# Editing a nanobody against KhpA

The target was the bacterial RNA-binding protein KhpA: MKRLVEVLAKSLVDNPDEVVVTVAEGEKAILIELKVAPQDVGKIIGKQGRIAKALRTLVKAAASKEKKKVILEIV

The starting nanobody was: EVQLVESGGGLVQPGRSLTLSCAASGFTVEDSLMGWYRQAPGKQRELVAAIYEGYTFYADSVKGRFTISRDNAKNSIYLQMNSLRPEDTALYYCAAKLDLNSGIRYWGQGTQVTVSS

Backbone model:
């Protein structure tokens, strides 16, 4: 899951070397922090939030087998 | 005005416990992603623990030793740190994110935790 978010974020941004993904796990949920260069935040969110929504959908689908809620935070 | 004020840091011996507190104003912690981060000298700031809605999250390095909690009536979060180790030495920051889609995170000034003999 961490690598999935890394690969996707690096393909969307102008500064892939500044992409950092951190995973924090709880009993019932997973928090994924996606840090990108400040100038790339808009590329991750996308027009009207469309890219961010797509990323959350993909991450939720990837985590469905773990039966945990996934919270994706864009930093 | 959003403000975060940390307290509870100090110098302790290995194996001891500390409780950090973070009092928030200007927003409601219950509705926010709240977290504790730490930064040791020469290292990048790292997430230690977070709380959002009814969910808590921990870095692998602190699981089983640290507990994050929230008191909505006091608009505060806490970090109970047990079994402290020298590698836990760092400046600990309270952080808040009011909107998960924004790039904006609010930080306190930090409270120093030093674990040494």
């Amino acid at each position: 899951m961490k690598r999935l978010v890394e690969v996707l974020a690096k393909s969307l941004v102008d500064n892939p070397d500044e992409v950092v993904v951190t995973v924090a796990e709880g009993e019932k949920a997973i928090l994924i922090e996606l840090k990108v260069a400040p100038q790339d935040v808009g590329k991750i969110i996308g027009k009207q939030g469309r890219i961010a929504k797509a990323l959350r959908t993909l991450v939720k689908a990837a985590a469905s087998k773990e039966k945990k809620k996934v919270i994706l935070e864009i930093v | 005005e959003v403000q975060l004020v940390e307290s509870g840091g100090g110098l302790v011996q290995p194996g001891r416990s500390l409780t950090l507190s973070c009092a928030a104003s200007g927003f409601t912690v219950e509705d926010s992603l709240m977290g504790w981060y730490r930064q040791a000298p020469g290292k990048q700031r790292e997430l230690v623990a977070a709380i959002y809605e009814g969910y808590t999250f921990y870095a692998d390095s602190v699981k089983g030793r640290f507990t994050i909690s929230r008191d909505n009536a006091k608009n505060s979060i806490y970090l109970q740190m047990n079994s402290l180790r020298p590698e836990d030495t760092a400046l600990y920051y309270c952080a808040a994110k009011l909107d998960l889609n924004s790039g904006i995170r609010y930080w306190g000034q930090g409270t120093q935790v030093t674990v040494s003999s």

The nanobody lay across KhpA's strands, where hydrophobic L31 and I71 sit among charged E33, K69 and E73. Its CDR2 loop covered the hydrophobic patch, while CDR3 reached the target's E73 and helix residue R56. Numbering is sequential along each chain.

All structures and binding effects here are a prediction model's plausible guesses, not measurements.

## Round 1: F57→N + N101→Y

The binder's F57 covered target A24, A29, I30, L31 and I71, and N101 hydrogen-bonded to target R56. Predicted binding went sharply downward. The variant could not be placed reliably. Taking a ring off a hydrophobic patch was a plausible cause, though either edit could have contributed.

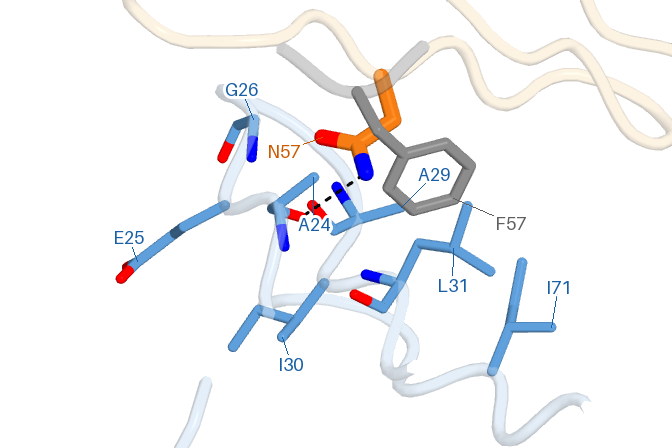
F57→N near target A29, L31 and I71, with the old side chain gray, the new one orange and target residues blue. Throughout, dashed lines are the polar contacts of just the one model drawn; the text goes by what most predictions agree on, which may be fewer bonds.

## Round 2: T56→E + L100→I

T56 in CDR2 grazed target G26, and L100 in CDR3 brushed target R56, I71, E73 and I74. These edits were expected to leave affinity about intact. E56 stayed peripheral, I100 made a backbone hydrogen bond to R56, and binder L33 lost target L31. The starting design was kept.

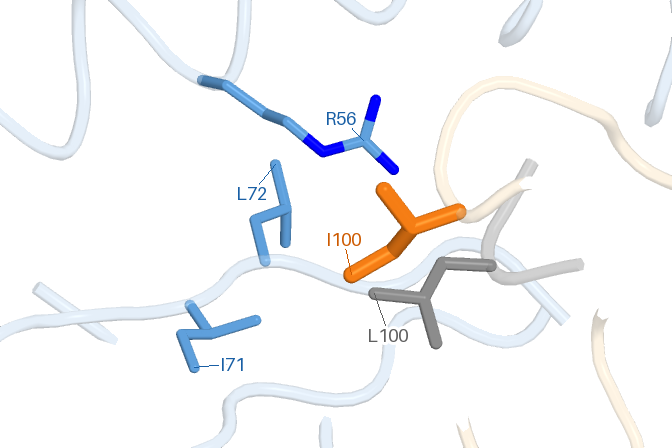
L100→I near target R56, I71 and L72.

## Round 3: K97→T + S102→T

In CDR3, K97 formed a salt bridge with target E73 and hydrogen-bonded to the backbone of target I74, a residue S102 skimmed. For this variant, modelled binding grew much stronger, making it the best design so far.

T97 hydrogen-bonded to E73, binder L100 settled against that glutamate too, and T102 made only glancing contacts. The shorter side chain at 97 may have let the loop fit more closely.

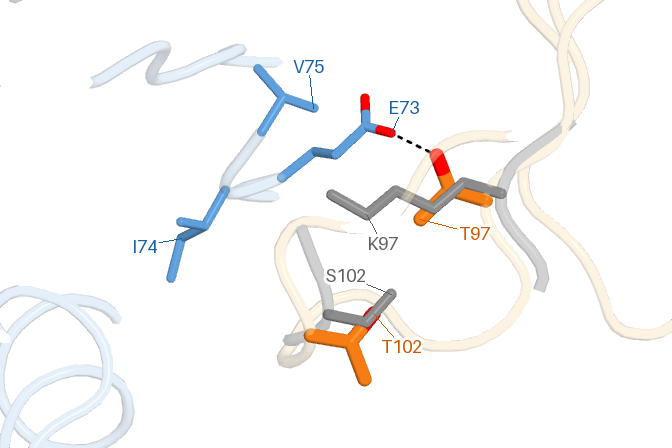
K97→T + S102→T near target E73, I74 and V75.

## Round 4: G54→D + F57→W

In CDR2, G54 had no lasting contact and F57 covered the hydrophobic patch. Predicted binding moved downward from the round 3 design.

W57 added contact with target E25 and a hydrogen bond to target A29's backbone, while D54 grazed target K28. In CDR3, L100 lost target E73 and N101 lost its bond to target R56, perhaps outweighing those gains.

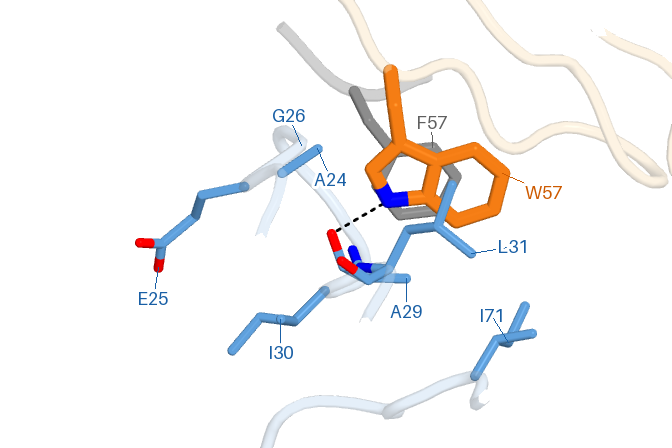
F57→W near target E25, A29 and L31.

## Round 5: N101→Y + G103→L

N101 bonded to target R56, and nearby G103 lightly touched target V41, I74 and V75. The edits were expected to lower affinity greatly.

Y101 leaned on R56 without the hydrogen bond, and L103 pressed against target V41, I45 and I74. Extra hydrophobic contact apparently could not replace the polar bond or glycine's flexibility.

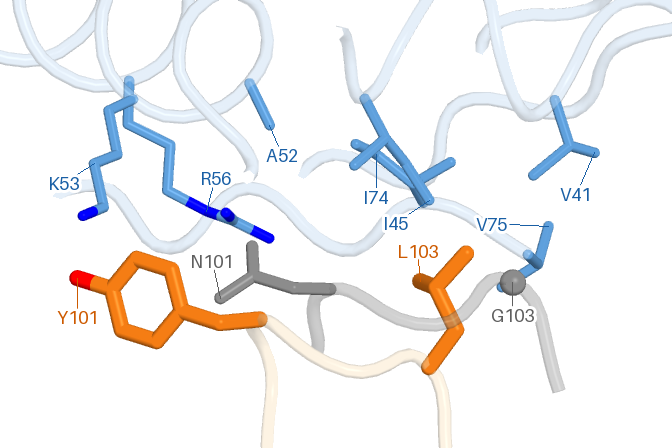
N101→Y + G103→L near target V41, I45, R56 and I74.

## Round 6: T97→K + G103→P

T97 hydrogen-bonded to target E73, while G103 made only light contact. For this variant, computed binding strength shrank steeply.

K97 reached target I74's backbone again but formed no salt bridge, and P103 met target V41 and V75. Losing threonine's bond, stiffening the loop with proline, or both could explain the drop.

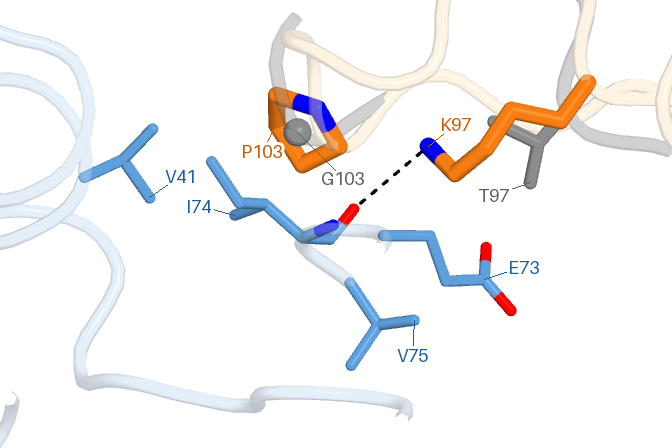
T97→K + G103→P near target V41, E73, I74 and V75.

## Round 7: L33→N + Y58→L

L33 in CDR1 rested against target E73, and Y58 in CDR2 skimmed target A24 and E25. The predicted direction for binding was downward.

N33 hydrogen-bonded to E73 and binder Y52 gained contacts, but CDR3's L100, N101 and R105 lost links to target E73, R56 and E33, respectively. The new bond may have come at CDR3's expense.

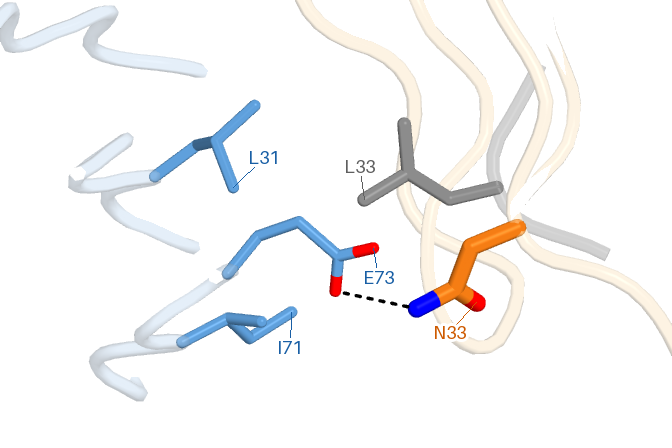
L33→N near target L31, I71 and E73.

## Round 8: F57→K + L100→P

F57 lay on the hydrophobic patch, while L100 touched target E73 and made a backbone hydrogen bond to target R56. The pair was expected to cut affinity severely.

No dependable binding arrangement emerged. Lysine's charge probably suited the patch poorly, and proline may have distorted CDR3.

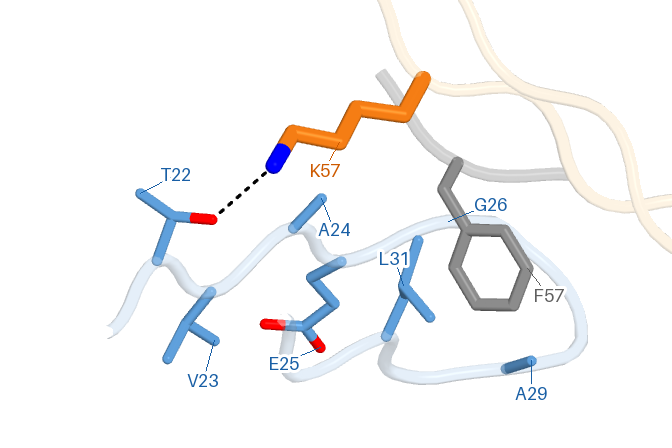
F57→K near target A24, A29 and L31.

## Round 9: F57→W + L100→Y

The same two residues, F57 on the patch and L100 beside target E73 and R56, were enlarged. Modelled binding weakened.

W57 bonded to target A29's backbone, and Y100 lay against target R56 and I71. Binder N101 lost its bond to R56 and R105 its salt bridge to target E33, suggesting that the bulky tyrosine shifted CDR3.

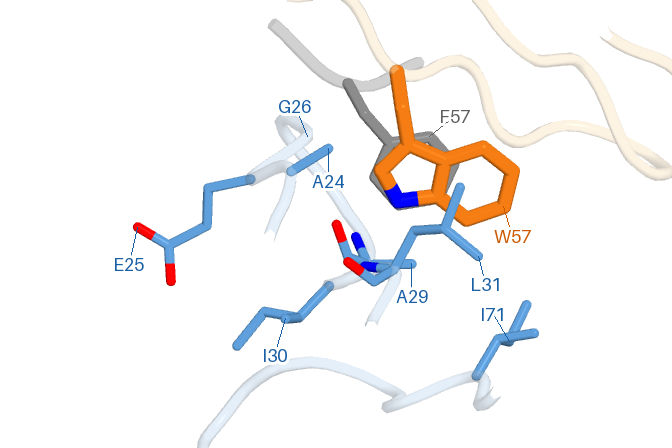
F57→W near target A24, A29 and I71.

## Round 10: F57→W + T102→S

F57 covered the patch, and T102 brushed target V41 and I45. Predicted binding moved upward, and this became the best design so far, carrying T97, W57 and the original S102.

W57 again reached target E25 and bonded to A29's backbone, as tryptophan's ring NH allows and phenylalanine's ring does not. Binder L100 lost its bond to target R56, but N101 kept its own and gained target I45. Tryptophan may pay off when N101 stays anchored, although its effect was not separated from serine's.

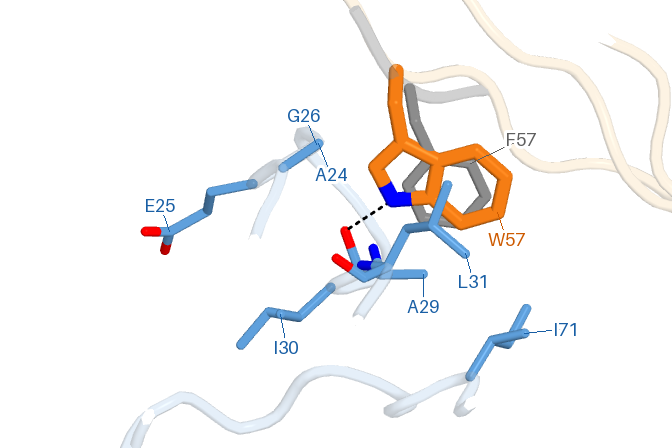
F57→W near target E25, A29 and I30.

## Round 11: W57→F + G103→A

W57 bonded to target A29, and G103 now shared a backbone hydrogen bond with target I74. The edits were expected to lower affinity relative to the round 10 design.

Both bonds disappeared, though A103 touched target V41 and I74. Either loss could account for the decline.

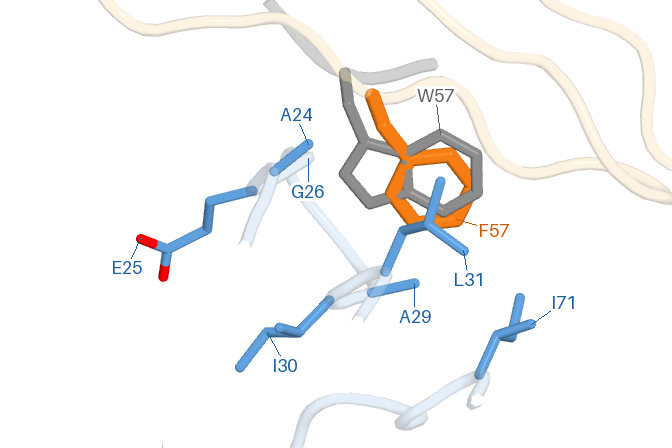
W57→F near target E25, A29 and L31.

## Round 12: Y55→F + G103→E

Y55 in CDR2 nestled against target K28, A29 and K69, while G103 paired with target I74. For this variant, predicted binding strength shrank drastically.

The complex was too uncertain to read contacts from. Glutamate in place of a closely fitting glycine seems the harsher change, but tyrosine's hydroxyl may also have mattered.

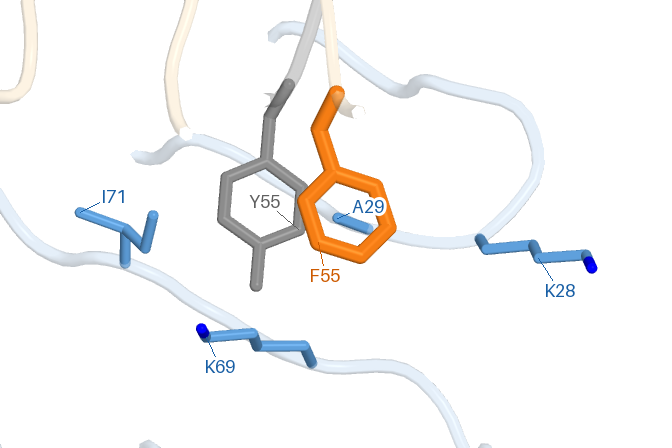
Y55→F near target K28, A29 and K69.

## Round 13: Y55→R + L100→I

Y55 sat against target K28 and K69, and L100 touched target E73 and paired backbones with I74. Computed binding headed steeply downward.

The nanobody found no convincing placement. Since I100 was tolerated in round 2, arginine's positive charge beside two lysines was the likelier cause.

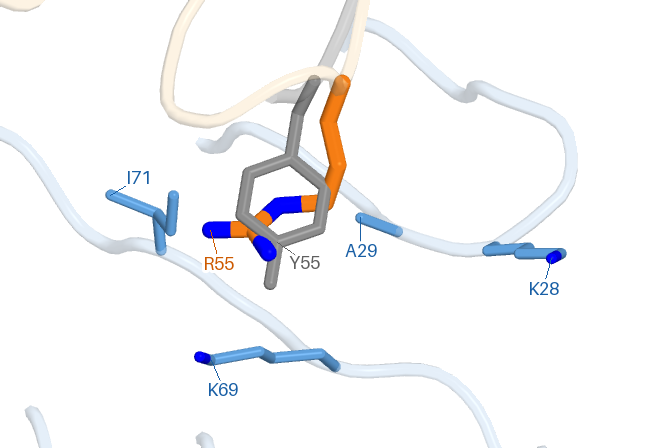
Y55→R near target K28, A29 and K69.

## Round 14: Y55→R + S102→R

Y55 contacted those same lysines, and S102 grazed target V41 and I74. The two arginines were expected to lower affinity greatly.

R55 sat close to target K69, supporting the idea of charge repulsion. R102 made little contact, and binder N101 lost target I45.

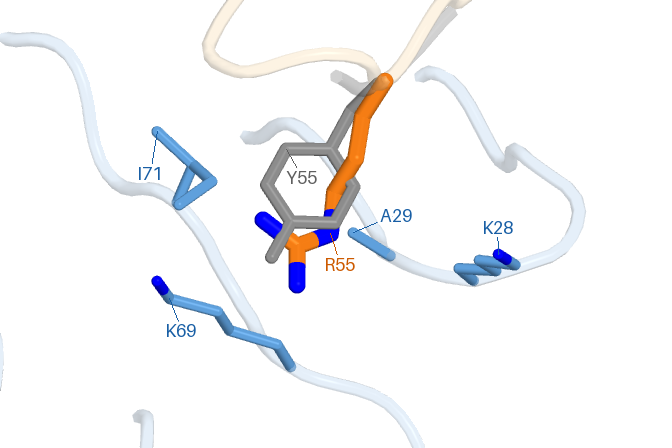
Y55→R near target K28, K69 and I71.

## Round 15: L33→N + N101→Y

L33 touched target E73, while N101 met target I45 and bonded to R56. Modelled binding became far weaker.

There was no trustworthy structure to explain it. Every variant containing Y101 fared badly, hinting that this position prefers a small polar residue, though the edit was never tried alone.

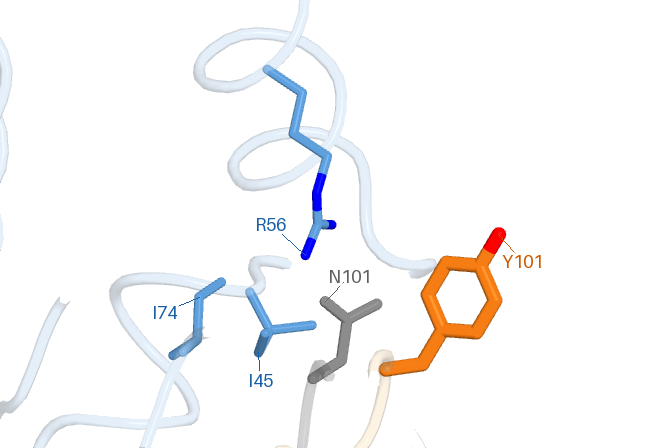
N101→Y, laid onto the earlier design's pose, near target I45, R56 and I74.

## Round 16: Y52→F + R105→Y

Y52 in CDR2 rested on target I71. R105 in CDR3 formed salt bridges with target E33 and E73 and touched V75. Predicted binding fell sharply.

The variant's placement was unresolved, but removing a positive charge between two glutamates was a likely cost.

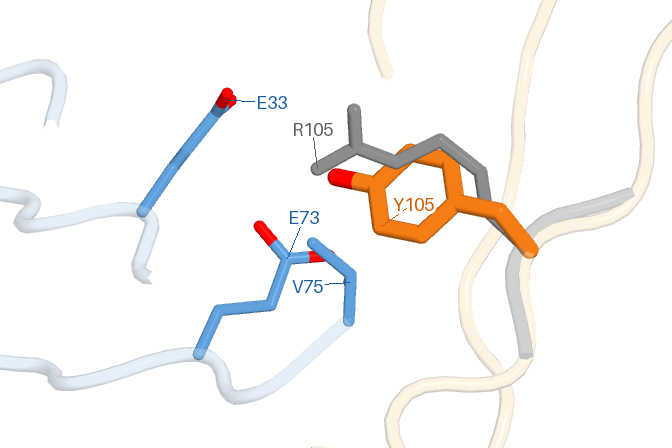
R105→Y, laid onto the earlier design's pose, near target E33, E73 and V75.

## The final design: F57→W + K97→T

The round 10 design was the best overall, with far better predicted binding than the start and a moderately confident interface.

Its sequence was: EVQLVESGGGLVQPGRSLTLSCAASGFTVEDSLMGWYRQAPGKQRELVAAIYEGYTWYADSVKGRFTISRDNAKNSIYLQMNSLRPEDTALYYCAATLDLNSGIRYWGQGTQVTVSS

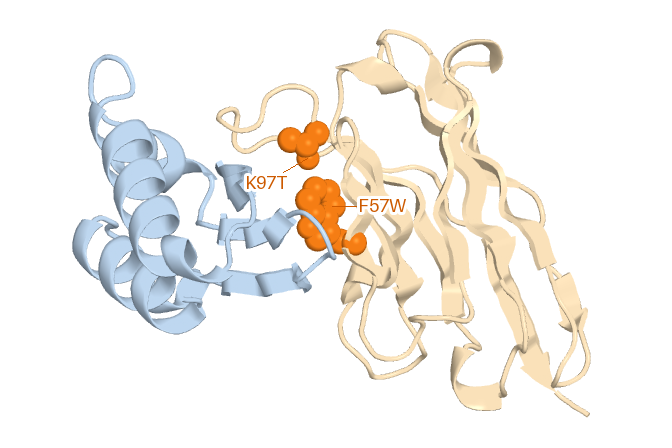
The final complex, with KhpA pale blue, the nanobody pale orange and the changed side chains W57 and T97 as orange spheres.

## What KhpA wants from a binder

In CDR2, the predictions favor aromatic residues: W57 over the target's A29, L31 and I71, Y55 against its K28 and K69, and Y52 on its I71. In CDR3, they favor short, polar T97 at target E73, N101 at target R56, and positive R105 between target E33 and E73. L100 and G103 complete the interface by pairing with target I74's backbone.

They disfavor asparagine or lysine at binder position 57, positive charge at 55, tyrosine at 101 or 105, and every replacement tried for G103. Because the edits came in pairs, these single-position preferences are inferences. Across the rounds, added contact often failed to improve predicted binding when CDR3 lost its polar anchors.